Engineer: The target is a bacterial MoaD/ThiS family protein: MPAVRVVLRGEFKRLAGGKGELTIDLPEGGTAQMLLERVAPLCGSAFAAKVLTHDGRIMHGVSIFLNGRELDTGGTLPSRTVIPGGQVEIMRLSAS

The starting binder is a nanobody, numbered sequentially rather than by an antibody scheme: EVQLVESGGGLVQAGGSLRLSCVASGIISPSNYMAWYRQPPGNERDWVATINSGGPFYADSVKGRFTVSRDNAKNTLYLQMNSLEPEDTATYYCWDFRKLIWGQGTLVTVSS

The two are predicted to dock like this:
């Protein structure tokens, strides 16, 4: 079962009360949406409200990096992107 | 204000079973987009199971022993826990992804 190291940066680290890292176990074929579903409750409601919409989509302005490569710079991370393991970084690249 | 309330926790011997319930003080959305987490004493809250339109999903440590389900007529989320082990000792919480709220927690203690 692949473990995913989730790194929270900037505003998202602050919203999570200073929590900067989590390790999340995903099933084989687990997606970015599934990963964030596991992460958001652990980081509190303020974090959750800024990362996921009410129907589980990734909020606009959230930048997601998988193993150092930014996913979908045009907006919402595609929910079907498979996370095979490794490191996912979550940050906001635009302060405004 | 809507609150989630877990119940069904208690003291049980290893190998035993418990069924946890999670109800809202208001009406739970028909989508039933919810999860169970647990917090062992002195440790961080860990994911146990999620239920959504794609079906239930489980942490490896509980697969085959725990079953999440819901009864929409009763607006209740359940967690059936079988073959309990001392390592399952924790406070169990439900989470609602639409309301972004936690329940109060229910303590499960599994003795050897």
């Amino acid at each position: 079962m692949p473990a995913v190291r989730v790194v929270l940066r900037g505003e998202f680290k602050r919203l999570a009360g200073g929590k900067g890292e989590l390790t999340i176990d995903l099933p084989e074929g687990g997606t970015a949406q599934m990963l964030l579903e596991r992460v958001a409750p652990l980081c509190g409601s303020a974090f959750a409200a800024k990362v996921l919409t009410h129907d589980g989509r990734i909020m606009h302005g959230v930048s997601i990096f998988l193993n150092g490569r930014e996913l979908d710079t045009g907006g919402t991370l595609p929910s079907r992107t498979v996370i095979p393991g490794g490191q996912v970084e979550i940050m906001r690249l635009s302060a405004s | 204000e809507v609150q989630l309330v877990e119940s069904g926790g208690g003291l049980v011997q290893a190998g035993g079973s418990l069924r946890l319930s999670c109800v809202a003080s208001g009406i739970i959305s028909p989508s039933n987009y919810m999860a169970w987490y647990r917090q062992p004493p002195g440790n961080e809250r860990d994911w146990v199971a999620t239920i959504n339109s794609g079906g239930p999903f489980y942490a490896d440590s509980v697969k085959g022993r725990f079953t999440v389900s819901r009864d929409n007529a009763k607006n209740t989320l359940y967690l059936q826990m079988n073959s309990l082990e001392p390592e399952d000792t924790a406070t169990y919480y439900c989470w609602d992804f639409r309301k972004l709220i936690w329940g109060q927690g229910t303590l499960v203690t599994v003795s050897s």

How does it sit?

Analyst: Every structure and effect here comes from computational prediction, with nothing measured. The nanobody lies against a mostly helical patch. Its framework residues Tyr37, Arg45, Trp47 and Trp102 cover target Arg38, Pro41 and Leu42, while its Glu44 forms a salt bridge with target Lys19. Tyr33 in CDR1 hydrogen-bonds to target Glu37, and Trp95 in CDR3 rests against target Pro41 and Ala48.

Engineer: The first step is F97N/L100F in CDR3. Phe97 touches target Glu37 and Pro41, and Leu100 touches target Ala49. Is this variant going to bind worse?

Analyst: No, it is predicted to bind far better, and it becomes the current lead. Asn97 hydrogen-bonds to the backbone of target Thr53 and His54. Phe100 makes a backbone hydrogen bond to target Ser45 and spreads over Ala48, Ala49 and the Leu52 to His54 loop. An amide suits exposed backbone and a ring covers more surface, so either swap could be helping.

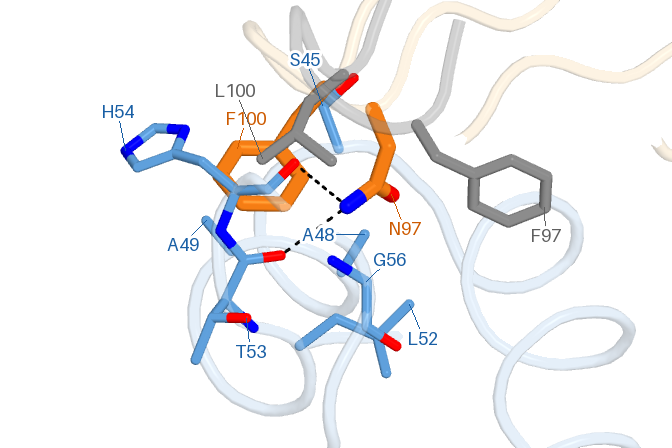
F97N/L100F near target Ala49, Thr53 and His54, with old side chains gray, new ones orange and target residues blue. Here and below, any dashes link polar atoms that lie close in one sampled model; some don't hold up in repeat predictions, and the text doesn't count them.

Engineer: Binder Tyr33 and Asn52 now hydrogen-bond to target Glu37, while Asn97 and Arg98 hold the target's His54 loop. What's the likely effect of Y33L/N52K/N97R/R98N?

Analyst: Likely a large loss in binding. No reliable pose emerges. Three hydrogen-bonding side chains change together, which may explain it, but none can be singled out.

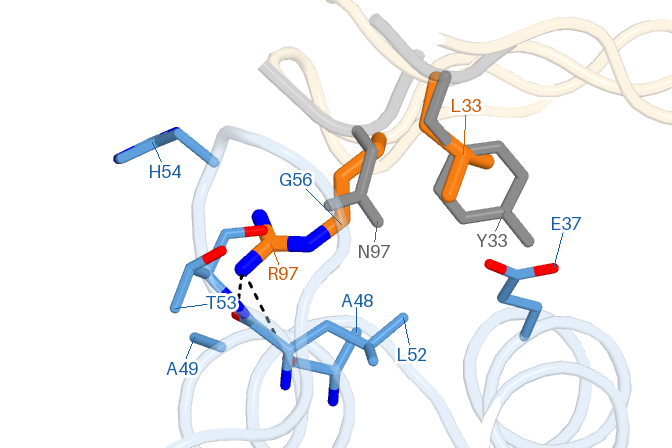
Y33L and N97R with target Glu37, Thr53 and His54.

Engineer: Binder Asn32 touches target Asp55, beside the loop residues held by Asn97 and Phe100. Assuming N32H/N97F/F100G were built, would it beat the current lead?

Analyst: Probably not; it is expected to fall far short, with no convincing placement. Phenylalanine cannot make Asn97's side-chain hydrogen bonds, and glycine gives up the ring while adding flexibility, so CDR3 plausibly loses its hold.

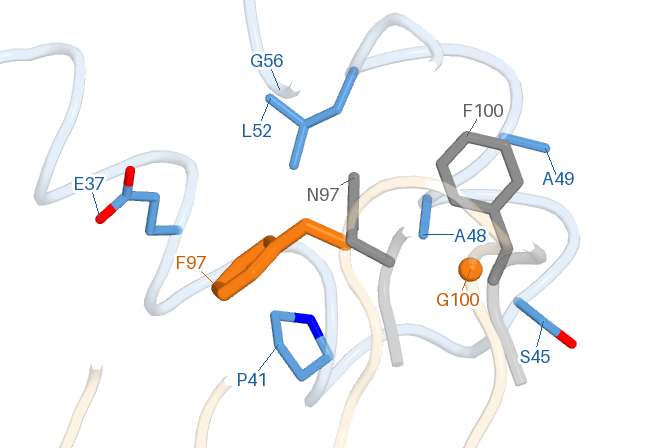
N97F and F100G with target Pro41, Ala48 and Ala49.

Engineer: Tyr33 leans on target Glu37, and Arg98's backbone bonds to target His54. Give a verdict on Y33E/R98Y: tighter, looser, or the same?

Analyst: Much looser, by prediction, and the docking is unresolved. A negative charge beside target Glu37 is a reasonable suspect, though the two swaps aren't separated.

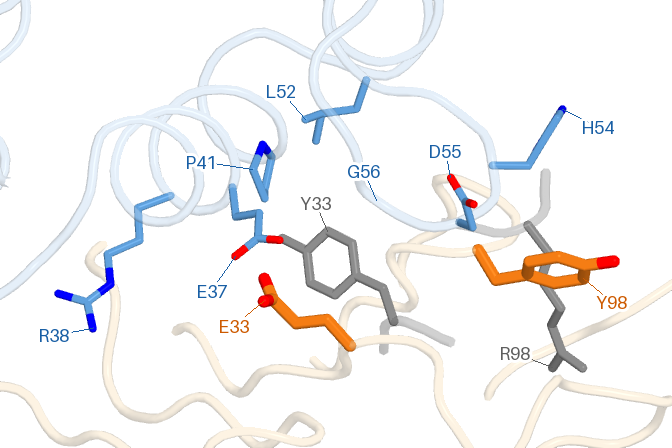
Y33E/R98Y with target Glu37, His54 and Asp55.

Engineer: N97Y/F100W enlarges two residues that meet target Thr53 and His54. Is it going to bind worse?

Analyst: Yes, far worse in the prediction. There is no trustworthy pose to inspect, but the larger rings may crowd the loop, and the Asn97 amide is gone.

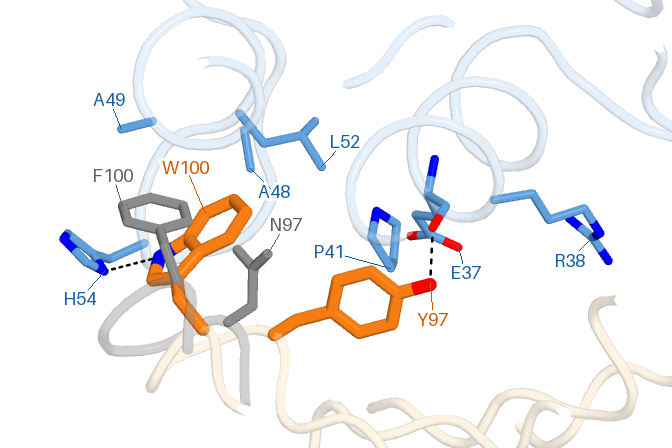
N97Y/F100W with target Ala48, Leu52 and His54.

Engineer: Binder Asn32 touches target Asp55, Tyr33 bonds to target Glu37's backbone, and binder Gly54 in CDR2 has no stable contact. What's the likely effect of N32S/Y33F/G54L?

Analyst: Likely a gain, and this becomes the current lead. Ser32 keeps the Asp55 contact and bonds to target His54's backbone, a bond Asn97 gives up. Phe33 lacks the hydroxyl but lies against target Glu37, Leu52 and Gly56. Binder Leu54 finds no lasting partner, so a better CDR1 fit is the likelier explanation.

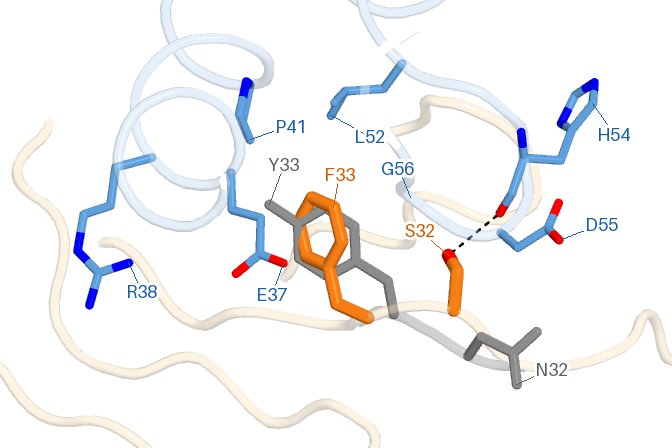
N32S and Y33F with target Glu37, Leu52, His54 and Asp55.

Engineer: Binder Phe57 in CDR2 rests on target Met34, Lys99 grazes target His54, and Pro56 and Tyr58 make no consistent contact. If built, would P56T/F57H/Y58L/K99N beat the current lead?

Analyst: Most likely, yes, and all four swaps carry forward. His57 only brushes target Met34 and Arg38, and the other three have no regular partner. The contacts don't explain this gain.

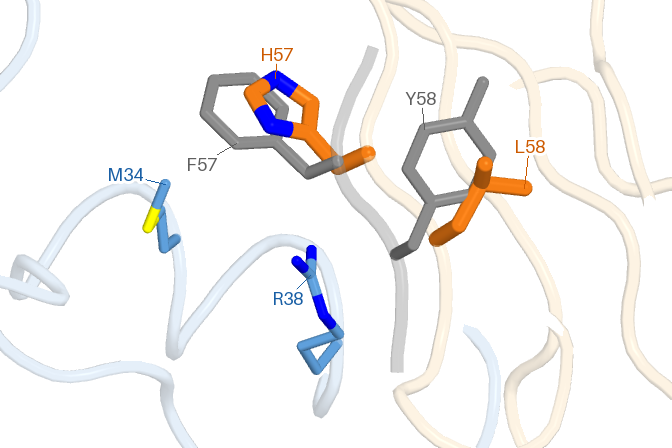
F57H and Y58L with target Met34 and Arg38.

Engineer: Ser32, Asn97 and Phe100 all engage the target loop from Leu52 to Asp55. Your verdict on S32L/N97D/F100V: tighter, looser, or the same?

Analyst: Predicted to be much looser. The nanobody adopts a different pose, with Asp97 forming a salt bridge to target Arg9, Val100 skimming target Ser94 and Leu32 disengaged. The new charge pair apparently cannot replace the hold on the loop.

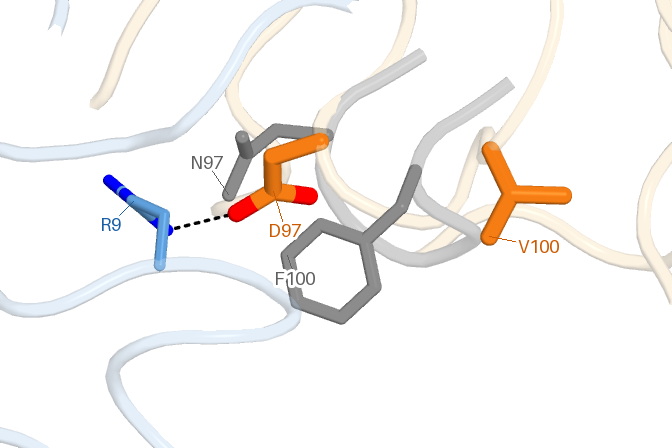
N97D and F100V with target Arg9, the old binder overlaid on the new pose.

Engineer: Phe33 covers target Glu37, Leu52 and Gly56, Arg98 bonds to target His54, and Ile101 grazes target Ser45. Is F33S/R98F/I101H going to bind worse?

Analyst: Yes, the expected loss is large. Ser33 hydrogen-bonds to Glu37, Phe98 keeps the backbone bond and leans on His54, and His101 stays marginal. However, Ser32 loses both its contacts and Phe100 leaves target Thr53. The ring at 33 may help seat its neighbors.

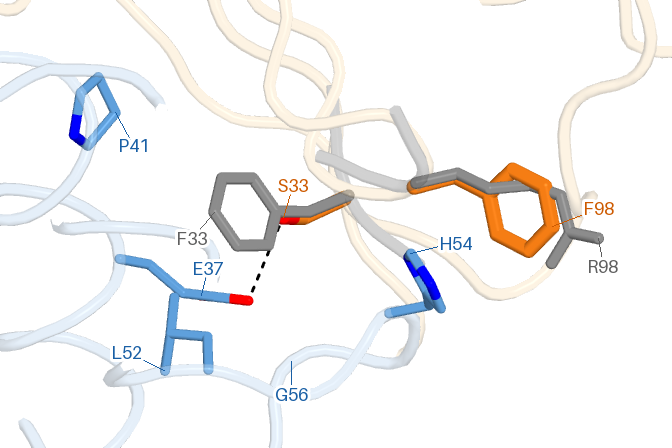
F33S and R98F with target Glu37, Leu52 and His54.

Engineer: Ser32 holds target His54 and Asp55, and Phe100 spans helix and loop. Binder His57 brushes target Met34 and Arg38, and Asn99 is free. What's the likely effect of S32T/H57A/N99R/F100L?

Analyst: Likely a large loss. Leu100 reaches only target Ala48 and Ala49, Thr32 hardly meets the loop, and Ala57 and Arg99 add nothing. Weaker loop contact is a plausible cause, even though Asn97 regains its bond to His54.

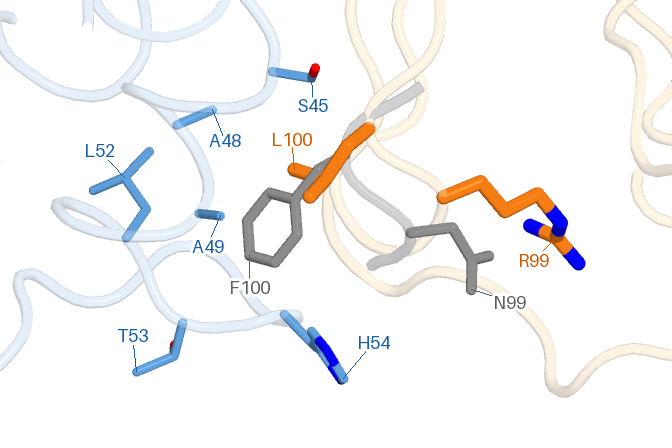
N99R and F100L with target Ala48, Ala49 and Leu52.

Engineer: Binder Asn52 bonds to target Glu37, while Arg98 and Phe100 both meet target His54. Would N52T/R98G/F100L, if built, beat the current lead?

Analyst: Probably not; it should fall far short. Thr52 and Gly98 lose their hydrogen bonds, Leu100 again misses the loop, and binder Trp102 loses its bond to target Pro41. The damage seems spread across the interface.

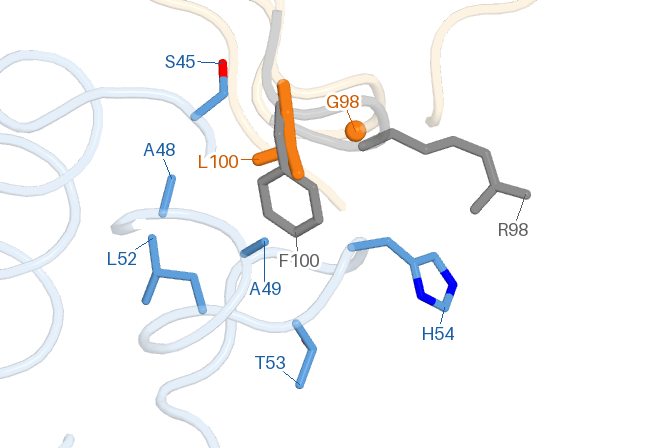
R98G and F100L with target Ser45, Ala49 and His54.

Engineer: F33Y/R98E/F100Y adds hydroxyls to the rings lying on target Glu37 and Ala49, and reverses the charge beside target His54. Tighter, looser, or the same?

Analyst: Looser, as modelled. Tyr33 bonds to the backbone of target Glu37, Tyr100 to that of Leu52 and His54, and Glu98 keeps its backbone bond. But binder Asn52 loses Glu37, and Ser32 loses target Asp55. Hydroxyls must shed water to enter an interface, so their new bonds may not repay those losses.

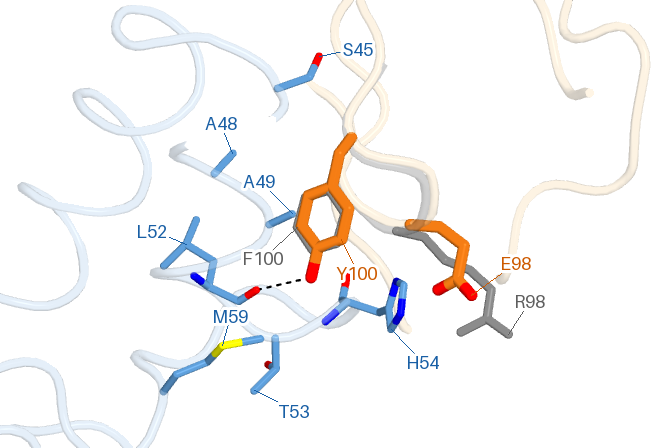
R98E and F100Y with target Leu52, Thr53 and His54.

Engineer: Ser32 bonds to target His54, and Phe100 lies across that same loop. Is S32R/F100I going to bind worse?

Analyst: Yes, it is predicted to be far worse. Arg32 touches target Asp55 but lacks the His54 bond. Ile100 sits on target Ser45, Ala48 and Ala49, without the backbone bond or the loop contacts. Loosening the loop from two sides probably matters.

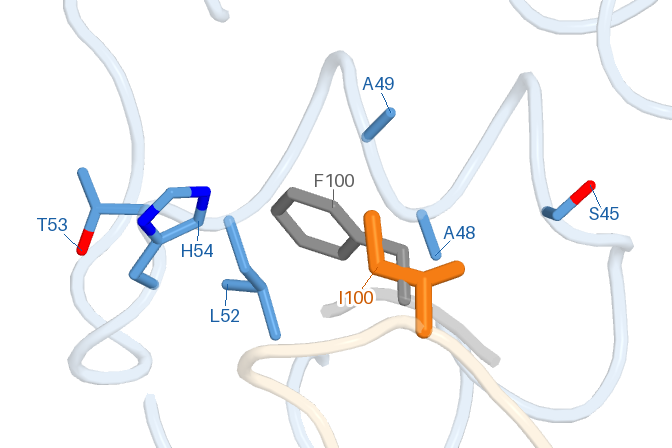
F100I with target Ser45, Ala48, Ala49 and Leu52.

Engineer: Arg98 and Phe100 bond through their backbones to target His54 and Ser45 respectively, with the ring covering the surface between. What's the likely effect of R98Y/F100S?

Analyst: Likely no real change, so the current lead stays. Both backbone bonds survive, Ser100 loses the ring's packing, and Tyr98 adds packing against His54. One swap may offset the other. Either way, a ring at 100 isn't indispensable, which cautions against blaming earlier losses on that position alone.

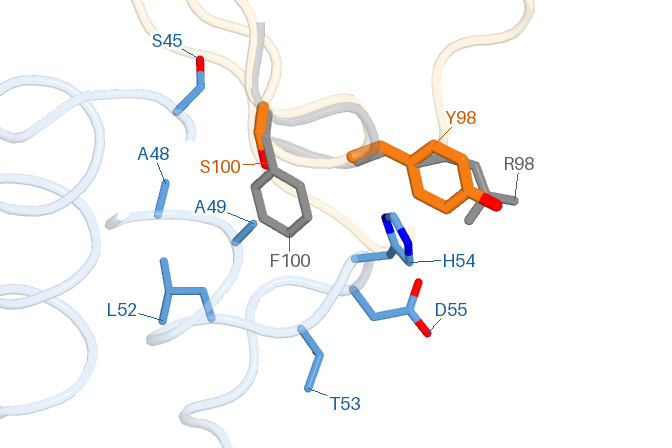
R98Y/F100S with target Ser45, His54 and Asp55.

Engineer: Asn97 bonds to the backbone of target Thr53, a residue Phe100 also touches. Assuming N97D/F100T were built, would it beat the current lead?

Analyst: Probably not; the prediction puts it far behind, without a settled pose. Aspartate lacks asparagine's hydrogen-bond donor and brings negative charge near target Asp55. That could hurt, particularly with the ring also gone.

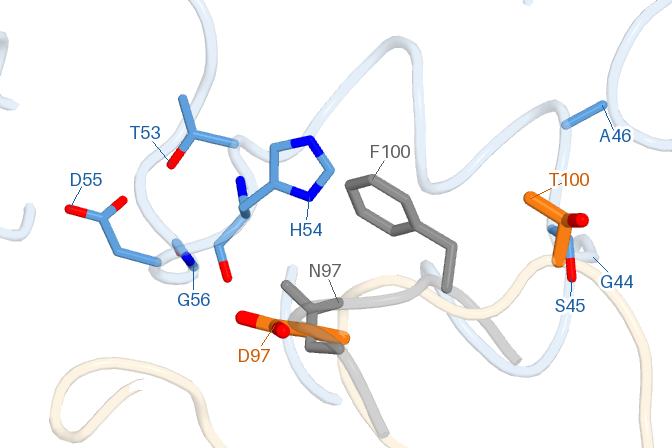
N97D/F100T overlaid on the earlier design's pose, with target Ser45, Thr53 and Asp55.

Engineer: Ser32 and Arg98 bond to target His54, and binder Thr50 just reaches target Glu37. Your verdict on S32Y/T50D/R98P?

Analyst: Much looser, according to the prediction. Tyr32 bonds to target Gln33, Glu37 and Gly56, Asp50 forms a salt bridge with target Arg38, and Pro98 keeps the backbone bond. Yet Phe33 loses target Leu52 and Gly56, and Asn97 loses target Thr53. The new polar contacts seem to displace more useful ones.

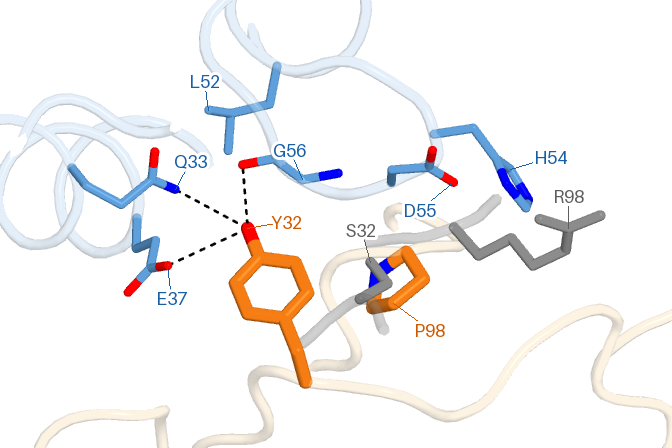
S32Y and R98P with target Gln33, Glu37 and His54.

Engineer: Ser32 and Phe33 sit against the target loop, and Trp95 against target Pro41 and Ala48. Is S32N/F33L/W95K going to bind worse?

Analyst: Yes, a large drop is expected, and no dependable pose appears. Earlier leads accommodate Asn32, so suspicion falls more on losing two rings and putting lysine's charge against a nonpolar patch.

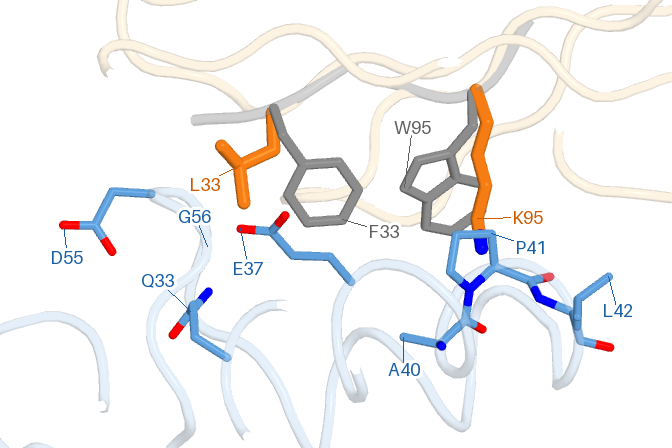
F33L and W95K overlaid on the earlier design's pose, with target Glu37, Pro41 and Gly56.

Engineer: Phe33 and Phe100 both touch target Leu52, and Arg98 bonds to target His54. What's the likely effect of F33Y/R98K/F100Y?

Analyst: Likely a loss. The tyrosines again bond to target backbone and Lys98 holds His54, but Ser32 loses its hydrogen bond. This tyrosine pair falls short with either charge at 98, which points toward the hydroxyls, though Arg98 is replaced both times.

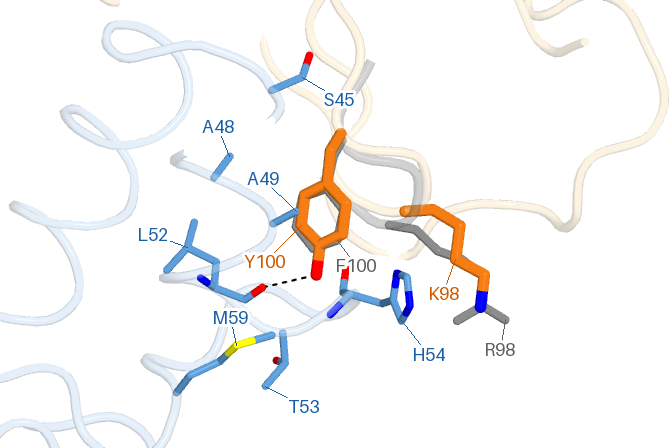
R98K and F100Y with target Ala49, Leu52 and His54.

Engineer: Which design comes out best overall?

Analyst: The one carrying N32S/Y33F/G54L/P56T/F57H/Y58L/F97N/K99N/L100F. It has a confidently modelled interface and is predicted to bind far better than the start.

Its sequence is: EVQLVESGGGLVQAGGSLRLSCVASGIISPSSFMAWYRQPPGNERDWVATINSLGTHLADSVKGRFTVSRDNAKNTLYLQMNSLEPEDTATYYCWDNRNFIWGQGTLVTVSS

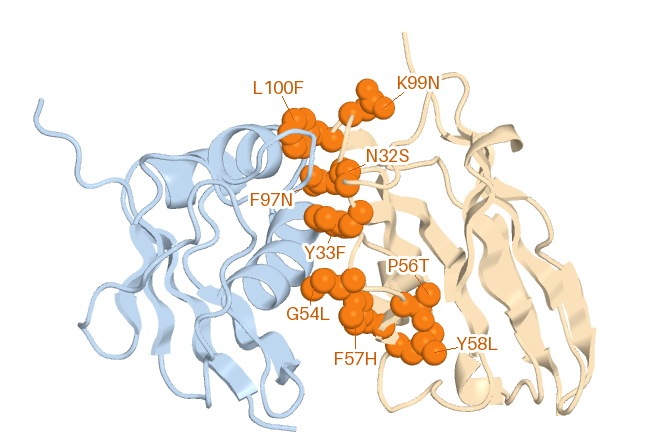
The final complex, with the target pale blue, the binder pale orange and side chains that differ from the start as orange spheres.

Engineer: So what does this target want from a binder?

Analyst: The predictions favor aromatic cover on its helices together with a hold on the neighboring loop. Binder Tyr37, Trp47, Trp95 and Trp102 cover target Arg38, Pro41, Leu42 and Ala48. Small, neutral polar side chains, Ser32 and Asn97, bond to the loop's backbone, and binder Asn52 bonds to target Glu37. Phenylalanines at binder positions 33 and 100 bridge helix and loop, although serine at 100 with tyrosine at 98 does about as well. Position 98 bonds through its backbone, a contact that several side chains preserve.

They disfavor variants with bulk or charge at 32 or 97, without the ring at 33 or 95, with aliphatic residues at 100, or with tyrosines at both 33 and 100. Those swaps all come in groups, so each preference is an inference. Extra hydrogen bonds or salt bridges bring no predicted gain here when they cost the existing hold on the loop.